# Reshaping a nanobody against a GFA family protein from Minwuia

The target was a GFA family protein from the bacterium Minwuia, possibly a single domain of it. Its binding site combined a hollow of aromatic and cysteine side chains with a neighboring acidic loop and the end of the chain. All structures and outcomes described here were computed, and none comes from a binding measurement.

Target sequence: MKVLEGGCLCGAVRYRLFAAPSAVFYCHCRMCQKHAGGPFLAFLTLAADAVQWAGEPAVWRSSDIAVRAHCGACGTPLYWQGDDLKDEFDIALATLDEPDAFPPREHLWTESARAWPVIEDGLPRHARERDGSG

Starting nanobody sequence: EVQLVESGGGLVQAGGSLRLSCAASGRLFSRYVMGWFRQAPGKERTFVARITWSGGSTYYADSVKGRFTISRDNAKNTVYLQMNSLKPEDTAIYYCAAYVVSHDDSYTYYWGQGTQVTVSS

Here is the predicted structure of the unmutated complex.
Amino acid sequence: MKVLEGGCLCGAVRYRLFAAPSAVFYCHCRMCQKHAGGPFLAFLTLAADAVQWAGEPAVWRSSDIAVRAHCGACGTPLYWQGDDLKDEFDIALATLDEPDAFPPREHLWTESARAWPVIEDGLPRHARERDGSG
Amino acid sequence: EVQLVESGGGLVQAGGSLRLSCAASGRLFSRYVMGWFRQAPGKERTFVARITWSGGSTYYADSVKGRFTISRDNAKNTVYLQMNSLKPEDTAIYYCAAYVVSHDDSYTYYWGQGTQVTVSS
């Protein structure tokens, strides 16, 4: 399996991935919109032990249950992590050096989606989080 | 949606053991956390143990650490709670929970109906 790499805009924080993602998705929730300064963030989910970091992400506690990380030098959003899910990272998809390697397969939180980007991709859409149906 | 069914509760003497099972219907995704909570008469529901569905990482309330073990079988969509060295204060209705952790920094919980565990002295 090819090792994939990525990092922030300025290069101060880099990573290498040693496994395939278990999920790749758009998140349209308001917190992801604000963290990115855009209409959504796309993520890939990696086992934490399959991610090797170089440089240290700046970590911000966004709530009692989760943190969000970014590059402390350039501000690039890097990951989300739930406190009860420390065995995984949700890594910002567009920070891959090859961002098309894992296209998203679903949309989460479409009830909060902005109306101005038009996305007609036929992918599954969930009003909020995945609910176990289907 | 995910639905949960507990089994394995009952009456047991102090020092004894029980194994609780929780069968889930529906798909459990990697972001799900499975757990056990309990509610003694007249008390609020309290955390007992949890396990991450994908990674299998566990965490326990201090009152049960070393005595209880949570485990899962992903193929059977089932979570277990092995309860050893039971004490009368472990008497409670035990609830299985599945919760989804979301990027809006929220949880959504799915609960079972509960199974009674009674520990006699």

Residues are numbered sequentially along each chain, without an antibody numbering scheme. At the start, the nanobody's CDR3 placed H103 among target residues F25, C27, C32, F43, W80 and D90, with D105 beside the target's S62, S63 and R68. CDR2 faced the target loop carrying D84, L85 and D87, while CDR1 lay along target residues E129 to G132. Each mutant was built from, and compared with, the working design, meaning the best one up to that point.

## G55L

Replacing G55 in CDR2 with leucine gave a mutant that ranked better. Glycine had offered only a backbone hydrogen bond to the target's D87. Leucine gave that up but rested against target residues A47, D87 and E88, and covering this surface probably outweighed the lost bond. G55L entered the working design.

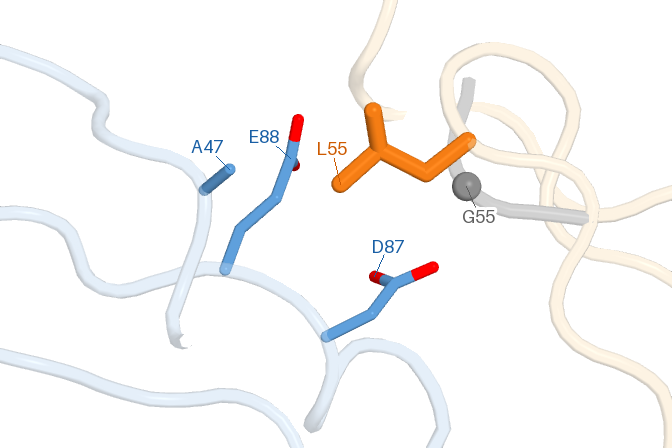
G55L beside target residues A47, D87 and E88, with the old side chain in gray, the new one in orange and the target's residues in blue. The close-ups each come from a single predicted structure, whose polar contacts are dashed; a bond that most other predictions lack is treated as absent in the text.

## R27T and S54R

Together, R27T in CDR1 and S54R in CDR2 were expected to reduce affinity. T27 lost the backbone hydrogen bond to the target's G132. R54 leaned on the target's S22 and formed a salt bridge with E88, which serine had only grazed. Despite this attractive charge pairing the mutant was dropped, and the comparison could not separate the two replacements.

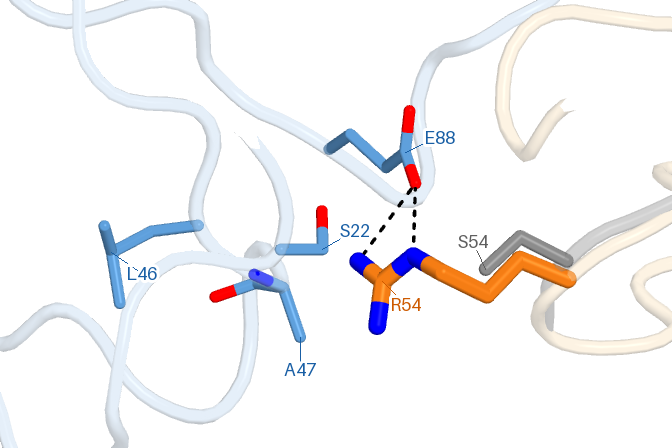
S54R with target residues S22, L46, A47 and E88.

## S54R

On its own, S54R ranked far worse. This time the arginine made no salt bridge, lying instead against the target's A47 and D87, with a backbone hydrogen bond to D87. The contacts do not explain so large a loss, though a long, charged side chain may be hard to accommodate here. S54 stayed.

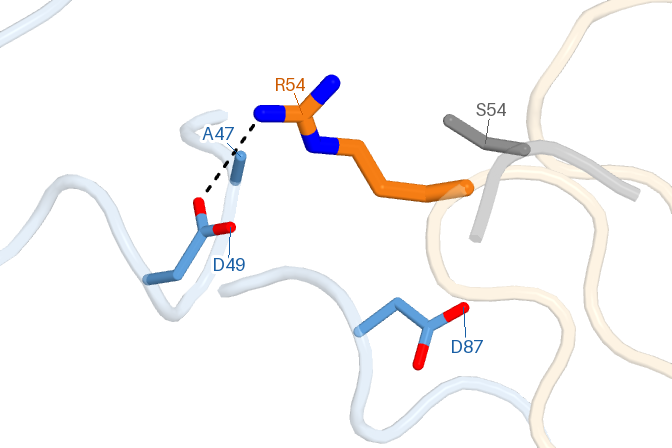
S54R near target residues A47, D49 and D87, with the old binder laid onto the new pose.

## L55S

The CDR2 replacement L55S was expected to reduce affinity sharply. Serine hydrogen-bonded to the target's D87 but gave up leucine's coverage of A47 and E88, and the nanobody's T52 and S57 lost their own bonds to D87. A small polar group was apparently a poor substitute for bulk, and leucine was retained.

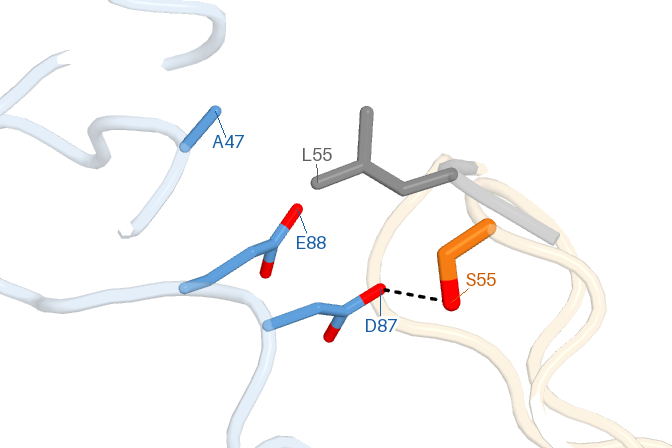
L55S with target residues A47, D87 and E88.

## R27T

R27T alone left the ranking about the same. Threonine kept the hydrogen bond between the CDR1 backbone and the target's G132, an interaction that needs no particular side chain. This suggested that S54R had been the main liability in the earlier pair. The working design kept R27.

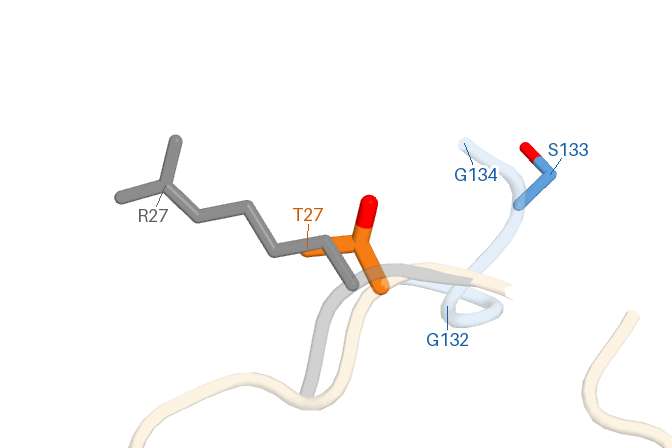
R27T beside target residues G132, S133 and G134.

## T52Y

With T52Y in CDR2, the mutant ranked far worse and was discarded. Threonine had sat against the target's D87 and hydrogen-bonded to it. Tyrosine reached L85 and bonded to E88 instead, while the nanobody's V33 lost touch with L85, and L55 with A47. The large ring probably displaced its neighbors from the acidic loop.

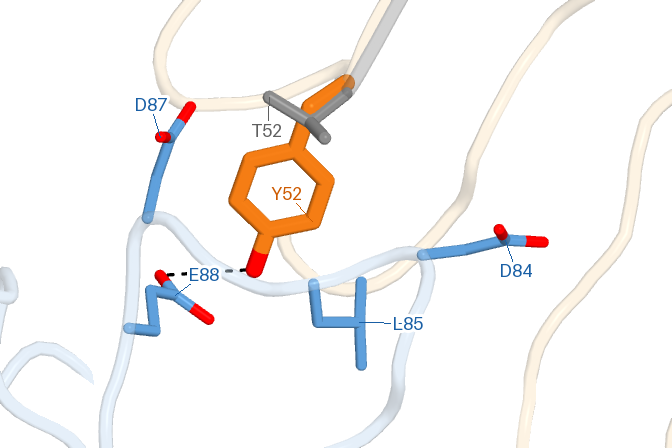
T52Y among target residues D84, L85, D87 and E88.

## D104S and D105Y

The CDR3 pair D104S and D105Y ranked worse. S104 still met the target's W109 but no longer C29. Y105 kept contact with the target's M31, yet lost aspartate's hydrogen bonds to S62, S63 and W80 and its salt bridge with R68. Losing that network was a plausible cause, although neither replacement was isolated. Neither was kept.

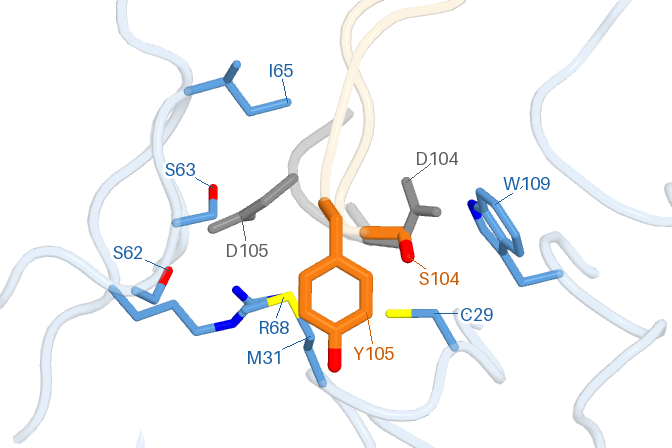
D104S and D105Y with target residues C29, M31, S62, S63, R68 and W109.

## T52S and Y99G

A large drop in predicted affinity followed T52S in CDR2 with Y99G in CDR3. T52 had hydrogen-bonded to the target's D87 and Y99 to its D84, each also lying against its partner. Neither smaller residue held a steady contact. The grip on the acidic loop seemed to loosen in both places, so the pair was rejected.

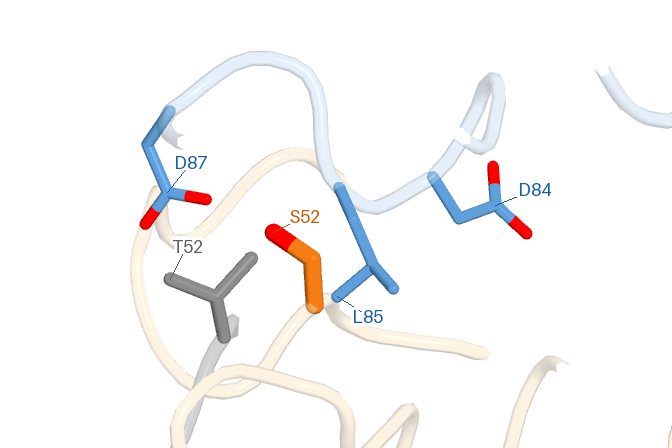
T52S near target residues D84, L85 and D87.

## H103F and D105F

Putting H103F and D105F into CDR3 produced a mutant that ranked far worse, and its placement on the target was too uncertain to read contacts from. Phenylalanine can reproduce neither histidine's hydrogen bond to the target's D90 nor aspartate's salt bridge with R68, which may explain the result. Both original residues remained.

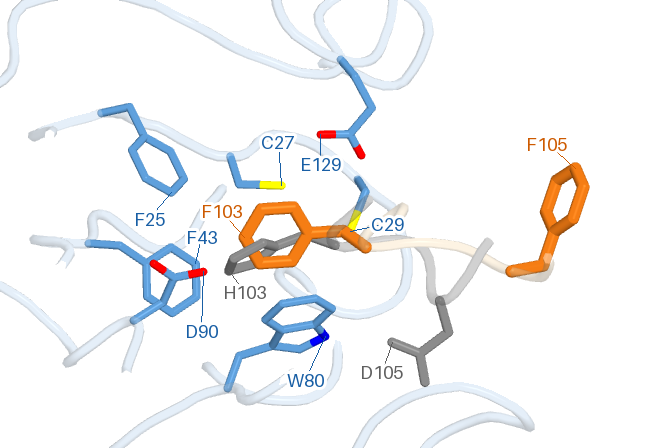
H103F and D105F with target residues F25, C27, C29, F43, W80 and D90.

## H103Y

The single CDR3 replacement H103Y was expected to reduce affinity. Like histidine, tyrosine hydrogen-bonded to the target's D90 and, through its backbone, to R68. It lost C32 but reached the target's L108 and E129. The contacts alone did not explain the decline, though the longer side chain may have fitted the hollow less well. H103 stayed.

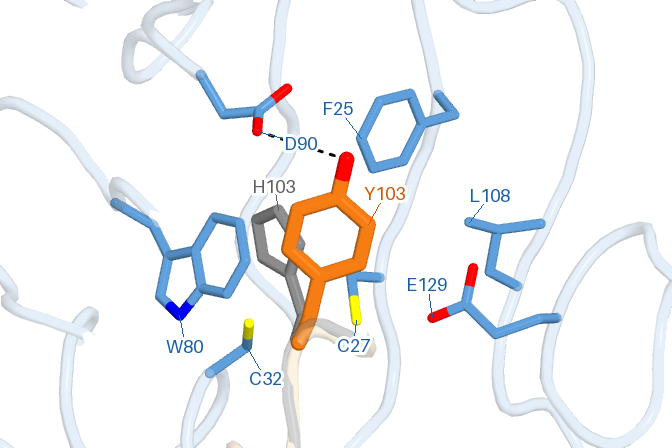
H103Y among target residues F25, C27, C32, W80, D90, L108 and E129.

## F29N and Y32I

F29N and Y32I, both in CDR1, made little difference to the ranking. Phenylalanine had rested on the target's R130 and G132, whereas asparagine stayed against R130 and hydrogen-bonded to the backbone of R130 and D131. Position 32 only brushed the target, before and after. This edge seemed to accept either kind of contact, and the working design was left unchanged.

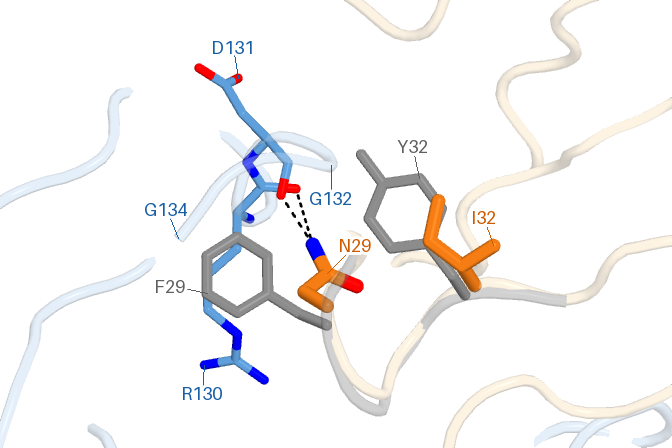
F29N and Y32I beside target residues R130, D131, G132 and G134.

## S30N and D104M

Combining S30N in CDR1 with D104M in CDR3 was expected to enhance affinity. N30, like serine, only skimmed the target's S22 and E88. M104 preserved aspartate's contacts with the target's C29 and W109 and added R30 and M31. Flexible, nonpolar methionine should suit those sulfur-containing and aromatic neighbors, but neither replacement was tried alone, so the gain belonged to the pair. Both joined the working design.

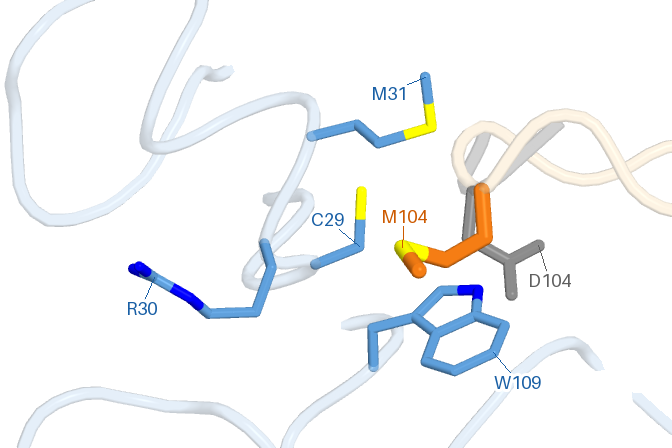
D104M with target residues C29, R30, M31 and W109.

## D105V

D105V in CDR3 ranked far worse. Valine still touched the target's M31 and S63, but could not form the hydrogen bonds to S62, S63 and W80 or the salt bridge with R68. As a lone replacement, it gave more direct evidence that this polar niche favored a carboxylate. Aspartate was retained.

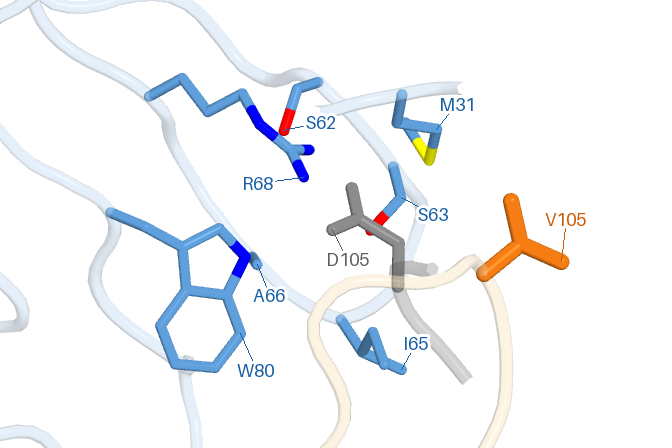
D105V among target residues M31, S62, S63, R68 and W80.

## V100I

Predicted affinity was essentially unchanged by V100I in CDR3. Isoleucine lay against the target's E129 just as valine had, and its extra carbon found no new partner. The working design kept valine.

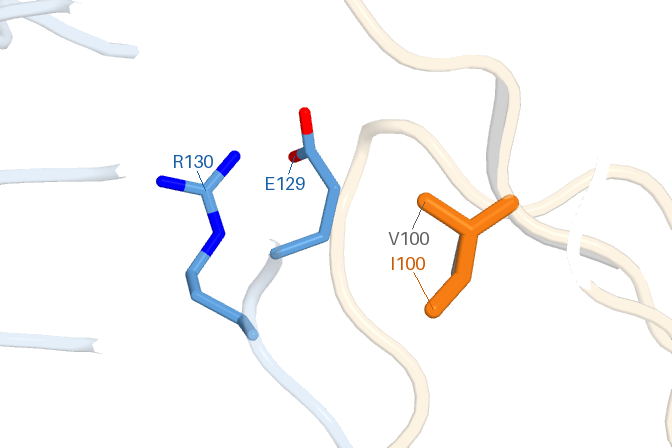
V100I beside target residues E129 and R130.

## L55Y

The CDR2 mutant L55Y ranked better. Tyrosine maintained leucine's contacts with the target's A47, D87 and E88, extended to L46, and hydrogen-bonded to S22 and the backbone of A47. Elsewhere, the nanobody's N30 gained a bond to the target's T45. A broad ring with a polar tip appeared to serve both coverage and hydrogen bonding, and Y55 was carried forward.

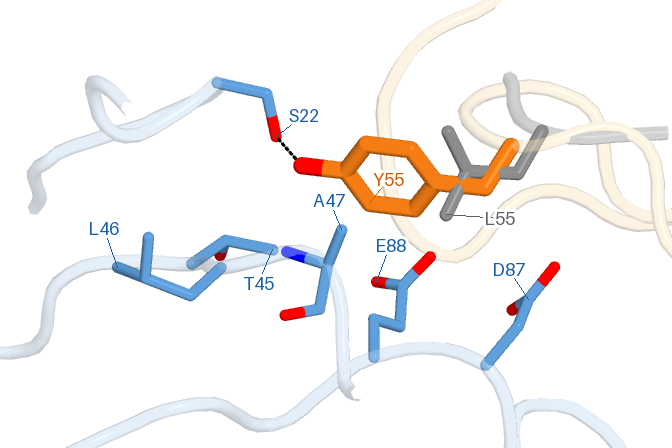
L55Y with target residues S22, T45, L46, A47, D87 and E88.

## H103W

H103W in CDR3 was expected to reduce affinity greatly. Tryptophan kept most of histidine's contacts, including the bonds to the target's D90 and R68, and spread to L108 and E129. In CDR1, however, N30 lost its bonds to the target's T45 and R130, and R31 its salt bridge with E129. As with tyrosine, the larger ring probably fitted poorly, so histidine remained.

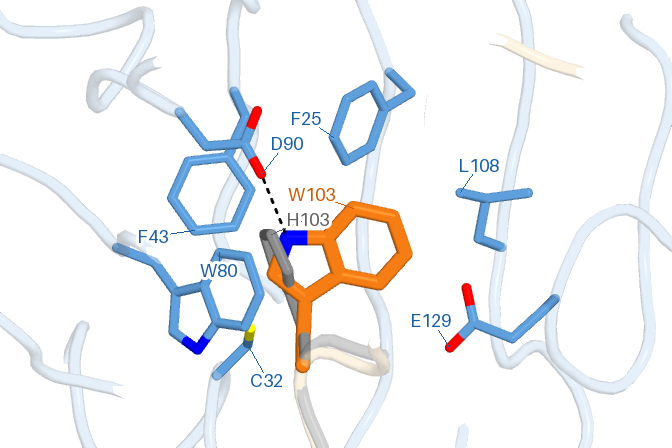
H103W among target residues F25, C32, F43, W80, D90, L108 and E129.

## S57K and Y99G

Pairing S57K in CDR2 with Y99G in CDR3 gave a far worse ranking. Serine had held the target's D87 through both backbone and side chain, but lysine made no lasting contact despite its complementary charge. Glycine again forfeited Y99's hold on the target's D84. Either loss could have driven the result, and both replacements were discarded.

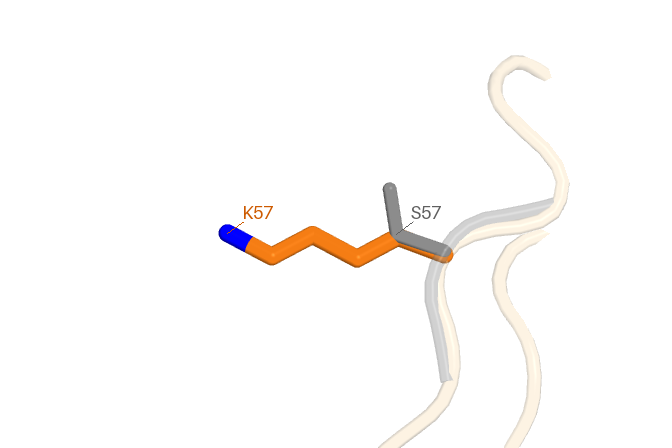
S57K with the old binder laid onto the new pose and no target residue close enough to be drawn.

## Y32K and Y99L

The mutant carrying Y32K in CDR1 and Y99L in CDR3 ranked far worse and could not be placed reliably on the target. In the working design, Y32 had hydrogen-bonded to the backbone of the target's R130, and Y99 to D84. Leucine lacks the hydroxyl for that bond, and lysine might be repelled by R130, but both explanations were conjecture. The tyrosines stayed.

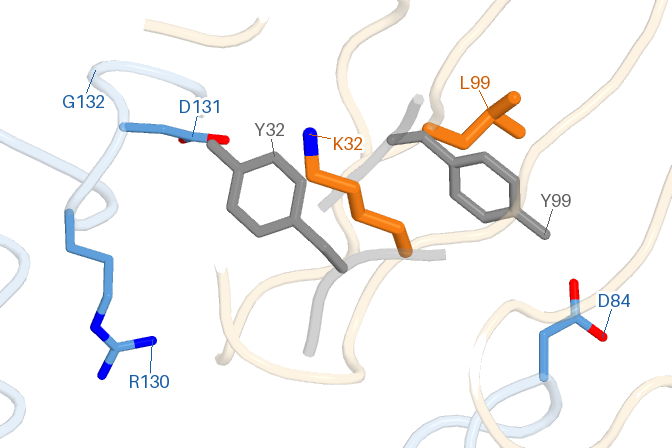
Y32K and Y99L with target residues D84, R130, D131 and G132.

## The final design and what this target favored

The best design overall carried S30N, G55Y (reached by way of leucine) and D104M. It ranked far better than the starting nanobody, and its interface was predicted with confidence.

Final nanobody sequence: EVQLVESGGGLVQAGGSLRLSCAASGRLFNRYVMGWFRQAPGKERTFVARITWSYGSTYYADSVKGRFTISRDNAKNTVYLQMNSLKPEDTAIYYCAAYVVSHMDSYTYYWGQGTQVTVSS

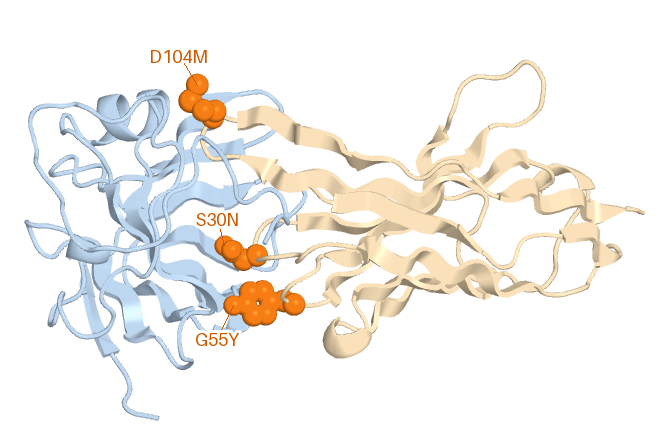
The whole final complex, with the target in pale blue, the binder in pale orange and the side chains that differ from the start as orange spheres.

The predictions favored a compact, hydrogen-bonding ring at nanobody position 103, where histidine filled the target's hollow and bonded to D90. Beside it, they favored aspartate at 105, facing the target's S62, S63, W80 and R68. Methionine at 104, against the target's C29, M31 and W109, was favored as a pair with asparagine at 30.

Along the target's acidic loop, the preferred side chains were mostly hydroxyl-bearing: T52 and S57 toward D87, and Y99 toward D84. Every mutant lacking Y99 ranked far worse, though each carried a second replacement. Position 55 rewarded bulk, especially tyrosine, which covered the target's A47 and E88 while bonding to S22. Nanobody positions 27 and 100, and 29 with 32, tolerated some variation without gain.

The predictions argued against larger rings at 103, loss of the carboxylate at 105, tyrosine at 52, arginine at 54 and a small side chain at 55. Placing positive charge near the acidic loop brought no predicted benefit. Above all, they favored covering more of the target's surface while leaving its established hydrogen-bond partners in place.